Nanobody variants against the PhiH1 repressor-like protein

The target is the PhiH1 repressor-like protein from Halobacteria, or possibly one domain of it. Its site consists of strands joined by a short turn, with neighboring loop and helix surfaces.

Target sequence: MRLSGDFMVICDERILEYLSENETGTPKQMEDSGLVRFSRSYITQRAKVLLNHGMLRHLGNGVYTLSEEGQQYLDGELDAATLEPKEE

Starting nanobody (VHH): EVQLVESGGGVVQPGGSLRLSCAASGFTLSDYSMYWYRQAAGIERELIAAILTDGGTWYVDSVKGRFTISRDNSENTMYLQMNSLRAEDTGLYYCARWDGADDDGHDYDNDSLSWGQGTLVTVSS

Folding the sequences together gives this model.
Amino acid sequence: MRLSGDFMVICDERILEYLSENETGTPKQMEDSGLVRFSRSYITQRAKVLLNHGMLRHLGNGVYTLSEEGQQYLDGELDAATLEPKEE
Amino acid sequence: EVQLVESGGGVVQPGGSLRLSCAASGFTLSDYSMYWYRQAAGIERELIAAILTDGGTWYVDSVKGRFTISRDNSENTMYLQMNSLRAEDTGLYYCARWDGADDDGHDYDNDSLSWGQGTLVTVSS
Repeated sequence: MRLSGDFMVICDERILEYLSENETGTPKQMEDSGLVRFSRSYITQRAKVLLNHGMLRHLGNGVYTLSEEGQQYLDGELDAATLEPKEE
Repeated sequence: EVQLVESGGGVVQPGGSLRLSCAASGFTLSDYSMYWYRQAAGIERELIAAILTDGGTWYVDSVKGRFTISRDNSENTMYLQMNSLRAEDTGLYYCARWDGADDDGHDYDNDSLSWGQGTLVTVSS
């Protein structure tokens, strides 16, 4: 069972699932796949939120991948309510 | 002028090793996120390894444990050590630099890369 945090919305789940299946992705690739059914700009916004909570890594060039914490969340091994944003 | 020059490609048997080099000029390599891509015939280039400005690394699962990205700042050169090579590793290997801002992440939408010319790796059984 995944233990979501209050900051999380459904788009976040789709992003994390996409990256678990595909290893890497850009917001454009996620939108084009039909698996993350939100606008590219909204996917970008949510990817930044997930990055700031330590659930993603940004590899540059708009490319995201799961962090260890992001994978643990999907596996039910991490309570996302314990994550704090790493803003600035 | 930014230039990236790959070398070290060649023909090897399965299970063999190669070390690729990416010599950088016109910029300080450690100030930028750097990448290795590979391209098999008829397929889009695939990101296989990254080294970020903070020294953090990333690898695609198909090469984890076999490939190691590193850099030598005194030589302004990035490396890819490739061990336990397989036939599916055959392809053109490119180094690339992310042209975006590395320090503060203000523009995550910058998707511009500078590329080398590529070096061919053939794993032949």

All structures and binding effects here come from computation rather than experiment. Residues are numbered sequentially along each chain, without an antibody scheme. Every replacement is in the binder, and each variant is made from, and compared with, the best design so far.

What does Y35L do in CDR1, where Tyr35 rests against target Leu59 and hydrogen-bonds to its backbone? The variant is predicted to bind more weakly, and it cannot be placed reliably on the target. Leucine lacks tyrosine's reach and hydroxyl, so it probably forfeits that bond.

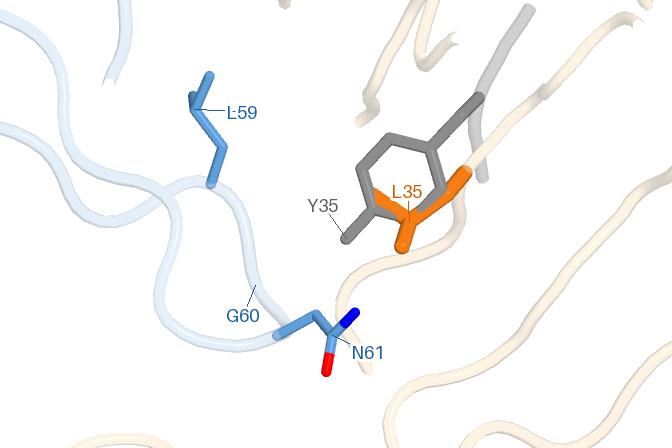
Y35L, with the old side chain in gray, the new one in orange and target Leu59, Gly60 and Asn61 in blue. The close-ups each come from a single predicted structure, whose polar contacts are dashed; the text follows the consensus of the predictions, so the two can differ.

In CDR2, Leu52 touches target Leu59, while Trp58 covers target Thr24, Leu59 and Thr65 and hydrogen-bonds to the last. How do L52R and W58L fare together? They are far inferior by the score, leaving the binding geometry uncertain. A charge beside a nonpolar residue and the loss of a broad ring could each be responsible.

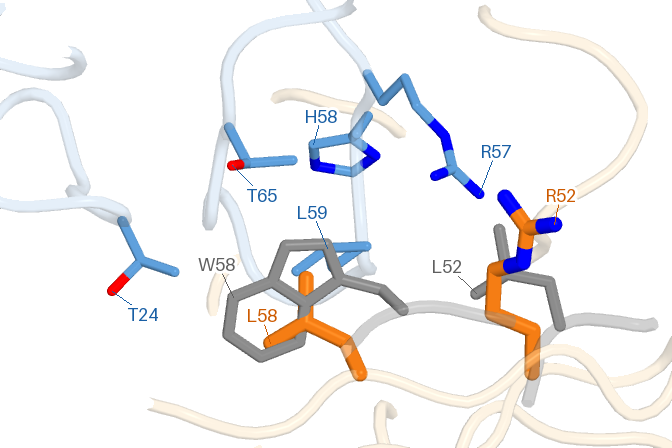
L52R and W58L beside target Thr24, Arg57, His58, Leu59 and Thr65.

What about Y108N with D109E in CDR3, where Tyr108 lies against target Leu51 and His58 and Asp109 grazes target Thr44? Predicted binding is about the same, and neither replacement is kept. Neither new residue holds a lasting contact. The binder shifts, its Trp98 leaves target His58, and its Asp104 forms a salt bridge with target Lys48, which may offset the losses.

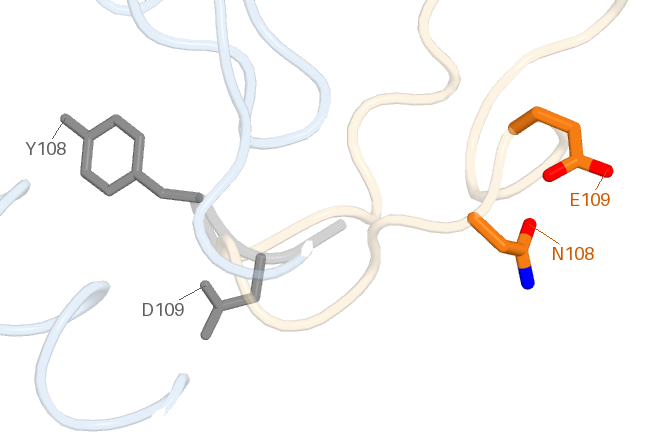
Y108N and D109E, with the old binder overlaid on the new pose.

Binder Gly56 in CDR2 skims target Arg57, and Asn110 in CDR3 skims target Asn61 and Gly62. What follows from G56A with N110H? The variant is level by the score and is set aside. Ala56 stays at the fringe of target Arg57 and His110 finds no stable partner, suggesting that neither contributes much.

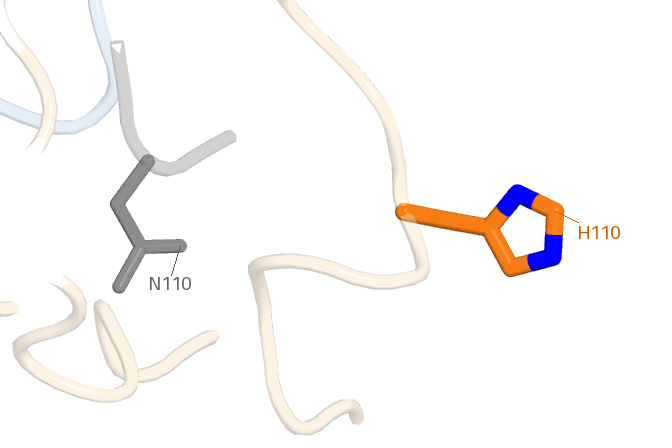
N110H, with the old binder superimposed on the new pose.

How does T57Q with W58M compare, given that Thr57 makes a backbone hydrogen bond with target Arg57 and Trp58 spans target Thr24, Leu59 and Thr65? It is predicted to bind more weakly, with no dependable model of the complex. Flexible methionine may be a poor substitute for a flat indole ring, though the glutamine could share the blame.

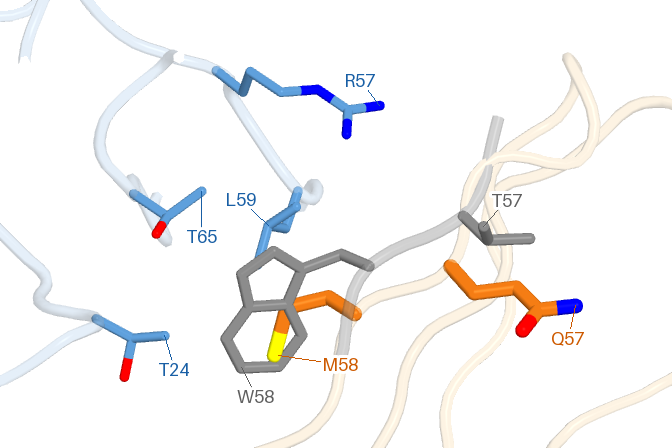
T57Q and W58M near target Thr24, Arg57, Leu59 and Thr65.

Trp98 in CDR3 lies across target His58, Gly60 and Asn61. What happens when W98Y is paired with G56S, at the edge of target Arg57? The prediction hardly moves, so the pair is not retained. Tyr98 keeps target Gly60 and Asn61 but loses His58, and Ser56 only brushes target Arg57. Binder Tyr108 leaves target Leu51, while binder Ser112 gains a backbone hydrogen bond with target Asn61, perhaps balancing the account.

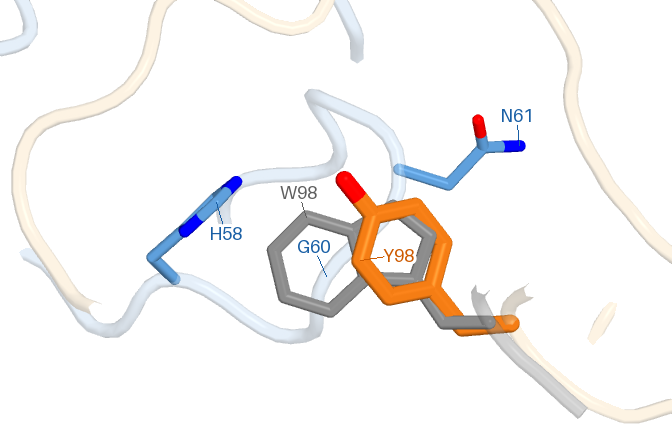
W98Y beside target His58, Gly60 and Asn61.

What is the effect of Y35M on the position where tyrosine bonds to the backbone of target Leu59? The variant is inferior by the score, and its placement is unclear. Methionine, like leucine, offers nonpolar surface without a hydroxyl, which suggests that greasiness alone is insufficient here.

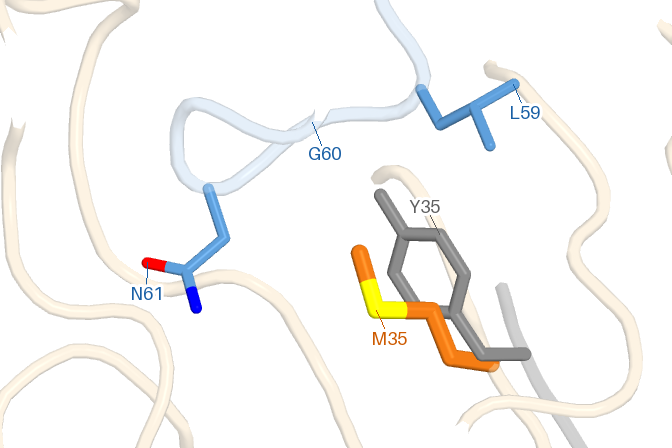
Y35M near target Leu59, Gly60 and Asn61.

What if G56D replaces the glycine near target Arg57 while W98T replaces the ring over target His58, Gly60 and Asn61? Predicted binding is essentially unchanged, and the start remains the best design so far. Asp56 forms a salt bridge with target Arg57, while Thr98 scarcely reaches target Asn61. As the binder shifts, its Asp107 pairs with target Arg40 and its Tyr108 moves from target Leu51 and His58 to Asn61. The new charge pairs may compensate for lost aromatic packing.

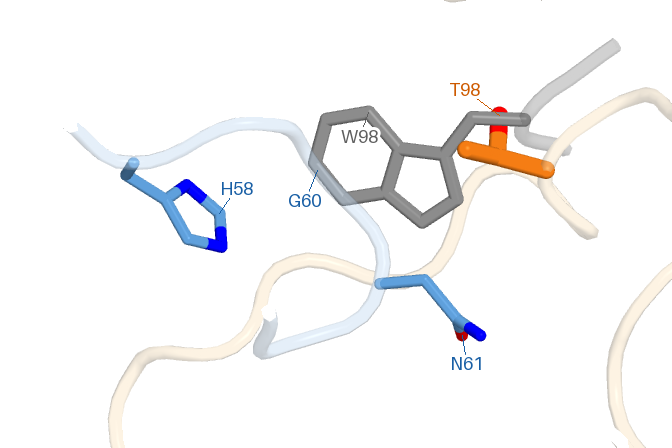
W98T with target His58, Gly60 and Asn61.

How does the binder respond to W58D and D111S, which replace the tryptophan on target Thr24, Leu59 and Thr65 and a CDR3 aspartate grazing target Asn61? It is predicted to bind far more weakly, and no trustworthy arrangement emerges. A short, charged side chain probably suits target Leu59 poorly, although D111S is not tested separately.

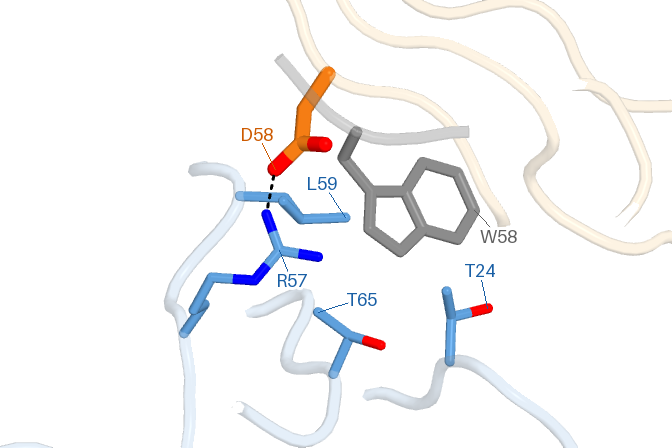
W58D beside target Thr24, Arg57, Leu59 and Thr65.

What does D109S do alone, where the aspartate just reaches target Thr44? It roughly ties by the score and is not kept. Ser109 has no persistent contact, the binder shifts, and its Tyr108 loses target Leu51. Both old contacts appear dispensable in this design.

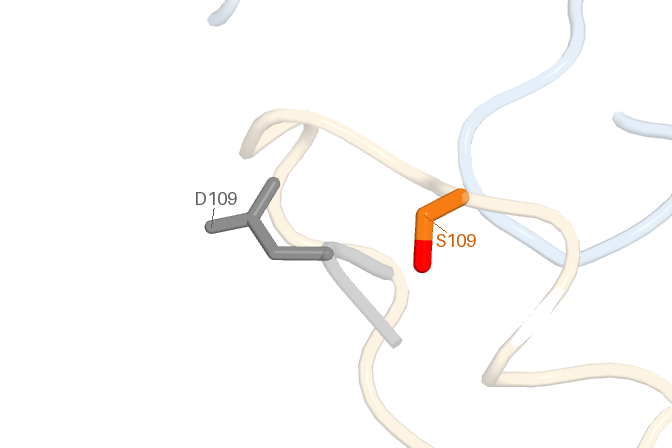
D109S, with the old binder laid over the new pose.

Binder Tyr35 and Leu52 both press on target Leu59. What comes of Y35D with L52Y? The variant is far inferior by the score, with no reliable structure to inspect. Aspartate cannot ordinarily donate the hydrogen bond that Tyr35 does, and a tyrosine at position 52 may crowd the site.

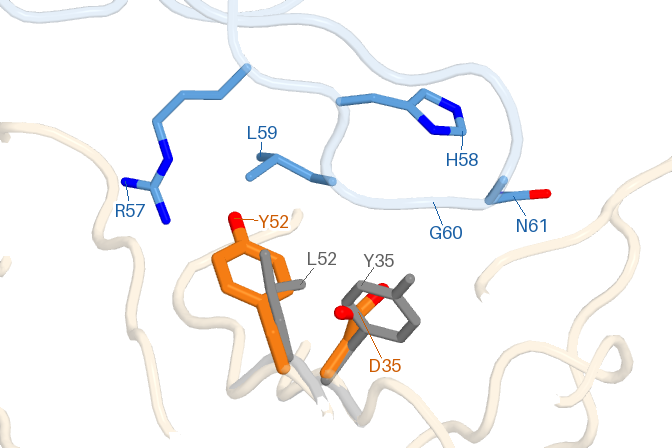
Y35D and L52Y laid onto the earlier design's pose, beside target Arg57 through Asn61.

Ser33 in CDR1 makes only glancing contact with target Leu59, and Leu113 in CDR3 rests on target Asn61. What results from S33Y with L113M? The variant is predicted to bind far more tightly and becomes the best design so far. Tyr33 covers target Leu59 and Gly60, while Met113 stays on target Asn61. Binder Asp102 gains a hydrogen bond to target His58, though binder Leu52 and Tyr108 lose their packing on target Leu59 and Leu51, respectively. A ring plausibly suits the backbone that glycine leaves exposed, but the two replacements share the credit.

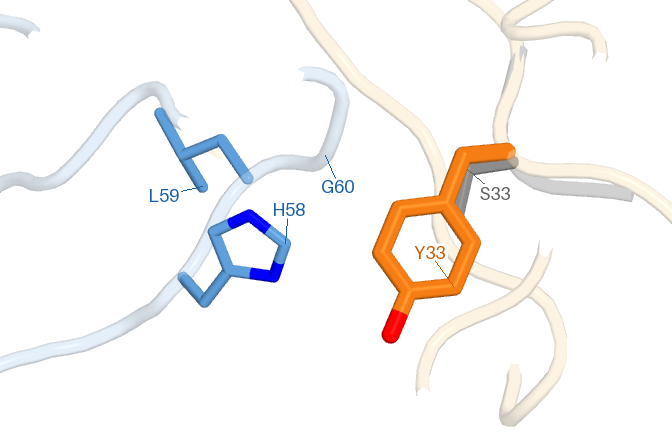
S33Y beside target His58, Leu59 and Gly60.

In this design, Trp98 still lies over target His58, Gly60 and Asn61, and Asp109 skims target Pro27, Arg40 and Gly62. How do W98Y and D109N fare? They are far inferior by the score. Tyr98 loses target His58, Asn109 holds no lasting contact, and binder Asp102 loses its bond to target His58. Both positions tolerated change earlier, so the cost may depend on this pairing or on the new background.

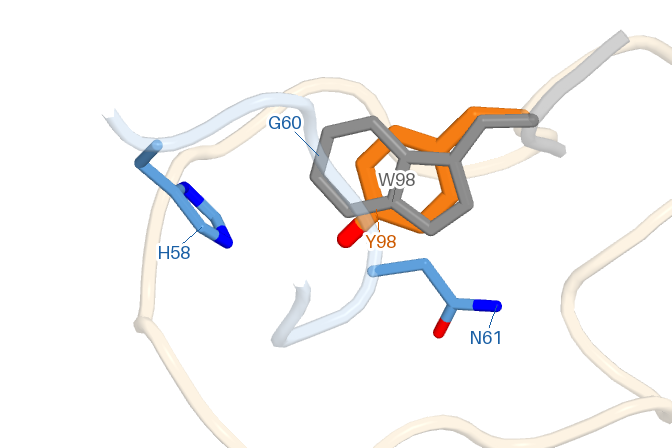
W98Y near target His58, Gly60 and Asn61.

What about Y33S with T57E, replacing the ring on target Leu59 and Gly60 and the threonine bonded to target Arg57? Predicted binding is far weaker. Ser33 makes no consistent contact, and Glu57 merely brushes target Arg57 despite their opposite charges. Losing the ring's packing, the backbone hydrogen bond or both could explain the drop.

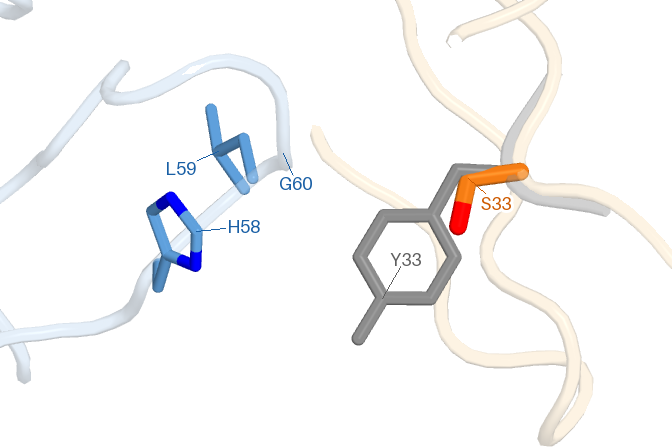
Y33S with target His58, Leu59 and Gly60.

What does G56S do by itself, where glycine lightly touches target Arg57? It is superior by the score and is carried forward. Ser56 touches that arginine just as lightly, so the contacts do not explain the gain.

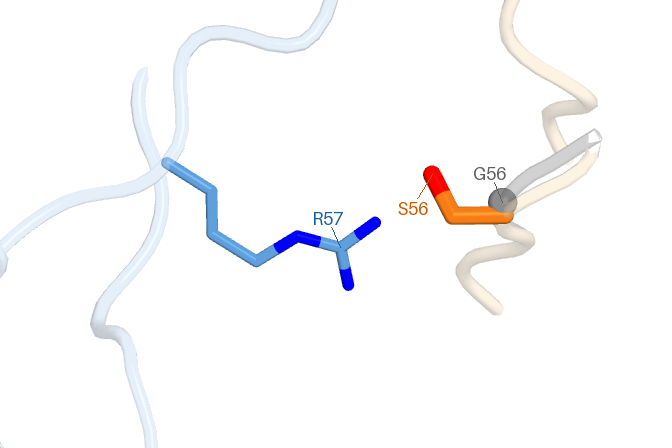
G56S beside target Arg57.

With Tyr33 on target Leu59 and Gly60, and Ser56 near target Arg57, how does Y33I with S56N compare? It is predicted to bind more weakly. Ile33 keeps target Leu59 but misses Gly60, while Asn56 remains marginal. Isoleucine probably covers this surface less well than a ring, though giving up the serine may also matter.

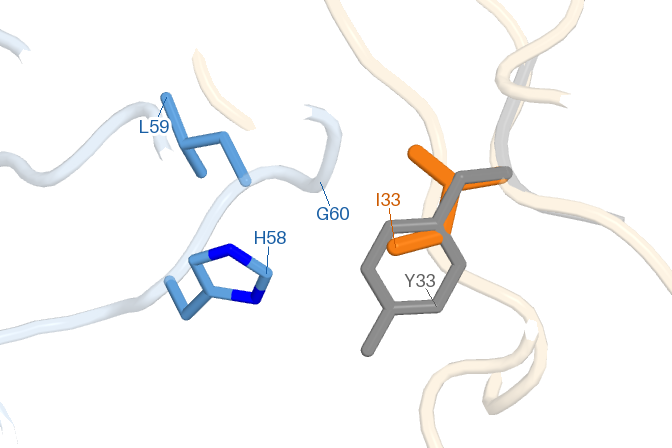
Y33I near target His58, Leu59 and Gly60.

Binder Leu52 now only skirts target Arg57, His58 and Leu59, and His106 in CDR3 grazes target Lys48. What do L52M and H106Y do together? The variant is predicted to bind more tightly, and both are kept. Met52 settles against target Leu59, while Tyr106 lies along target Lys48 and makes a backbone hydrogen bond with target Tyr64. Binder Gly105 gains backbone bonds with target His58 and Gly62, binder Asp107 meets target Pro27, and binder Tyr108 leaves target His58. Methionine's reach and a better-seated CDR3 may both help.

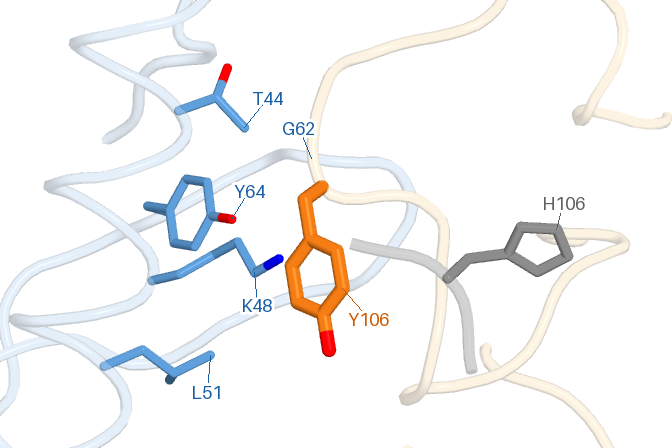
H106Y near target Thr44, Lys48, Leu51, Gly62 and Tyr64, with the old binder overlaid on the new pose.

This variant is the best overall, far superior to the start by the score, and its interface is modelled with confidence. It carries S33Y, L52M, G56S, H106Y and L113M.

Final sequence: EVQLVESGGGVVQPGGSLRLSCAASGFTLSDYYMYWYRQAAGIERELIAAIMTDGSTWYVDSVKGRFTISRDNSENTMYLQMNSLRAEDTGLYYCARWDGADDDGYDYDNDSMSWGQGTLVTVSS

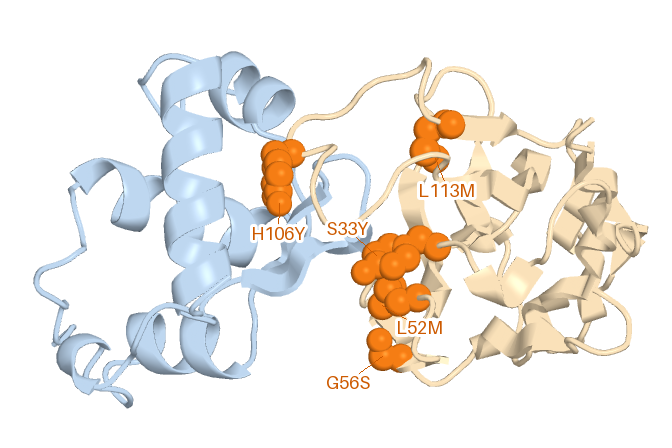
The final complex, with the target in pale blue, the binder in pale orange and side chains that differ from the start as orange spheres.

The predictions favor a binder that surrounds target Leu59 with aromatic and nonpolar side chains: Tyr33, which also covers target Gly60, Tyr35 with its hydrogen bond to the target backbone, Met52 and the broad Trp58. Beside them, they favor serine at binder position 56 and threonine at 57, with its backbone bond to target Arg57.

In CDR3, the favored design sets Trp98, Tyr108 and Met113 against the turn at target Asn61, Tyr106 against target Lys48 and acidic Asp107 opposite target Arg40, while Gly105 supplies backbone hydrogen bonds. This loop absorbs several changes in the starting design, but that tolerance may not carry over to others. The predictions argue against smaller side chains at binder positions 33, 35 and 58, and against charges around target Leu59 at positions 35, 52 and 58, although only position 35 is tested alone.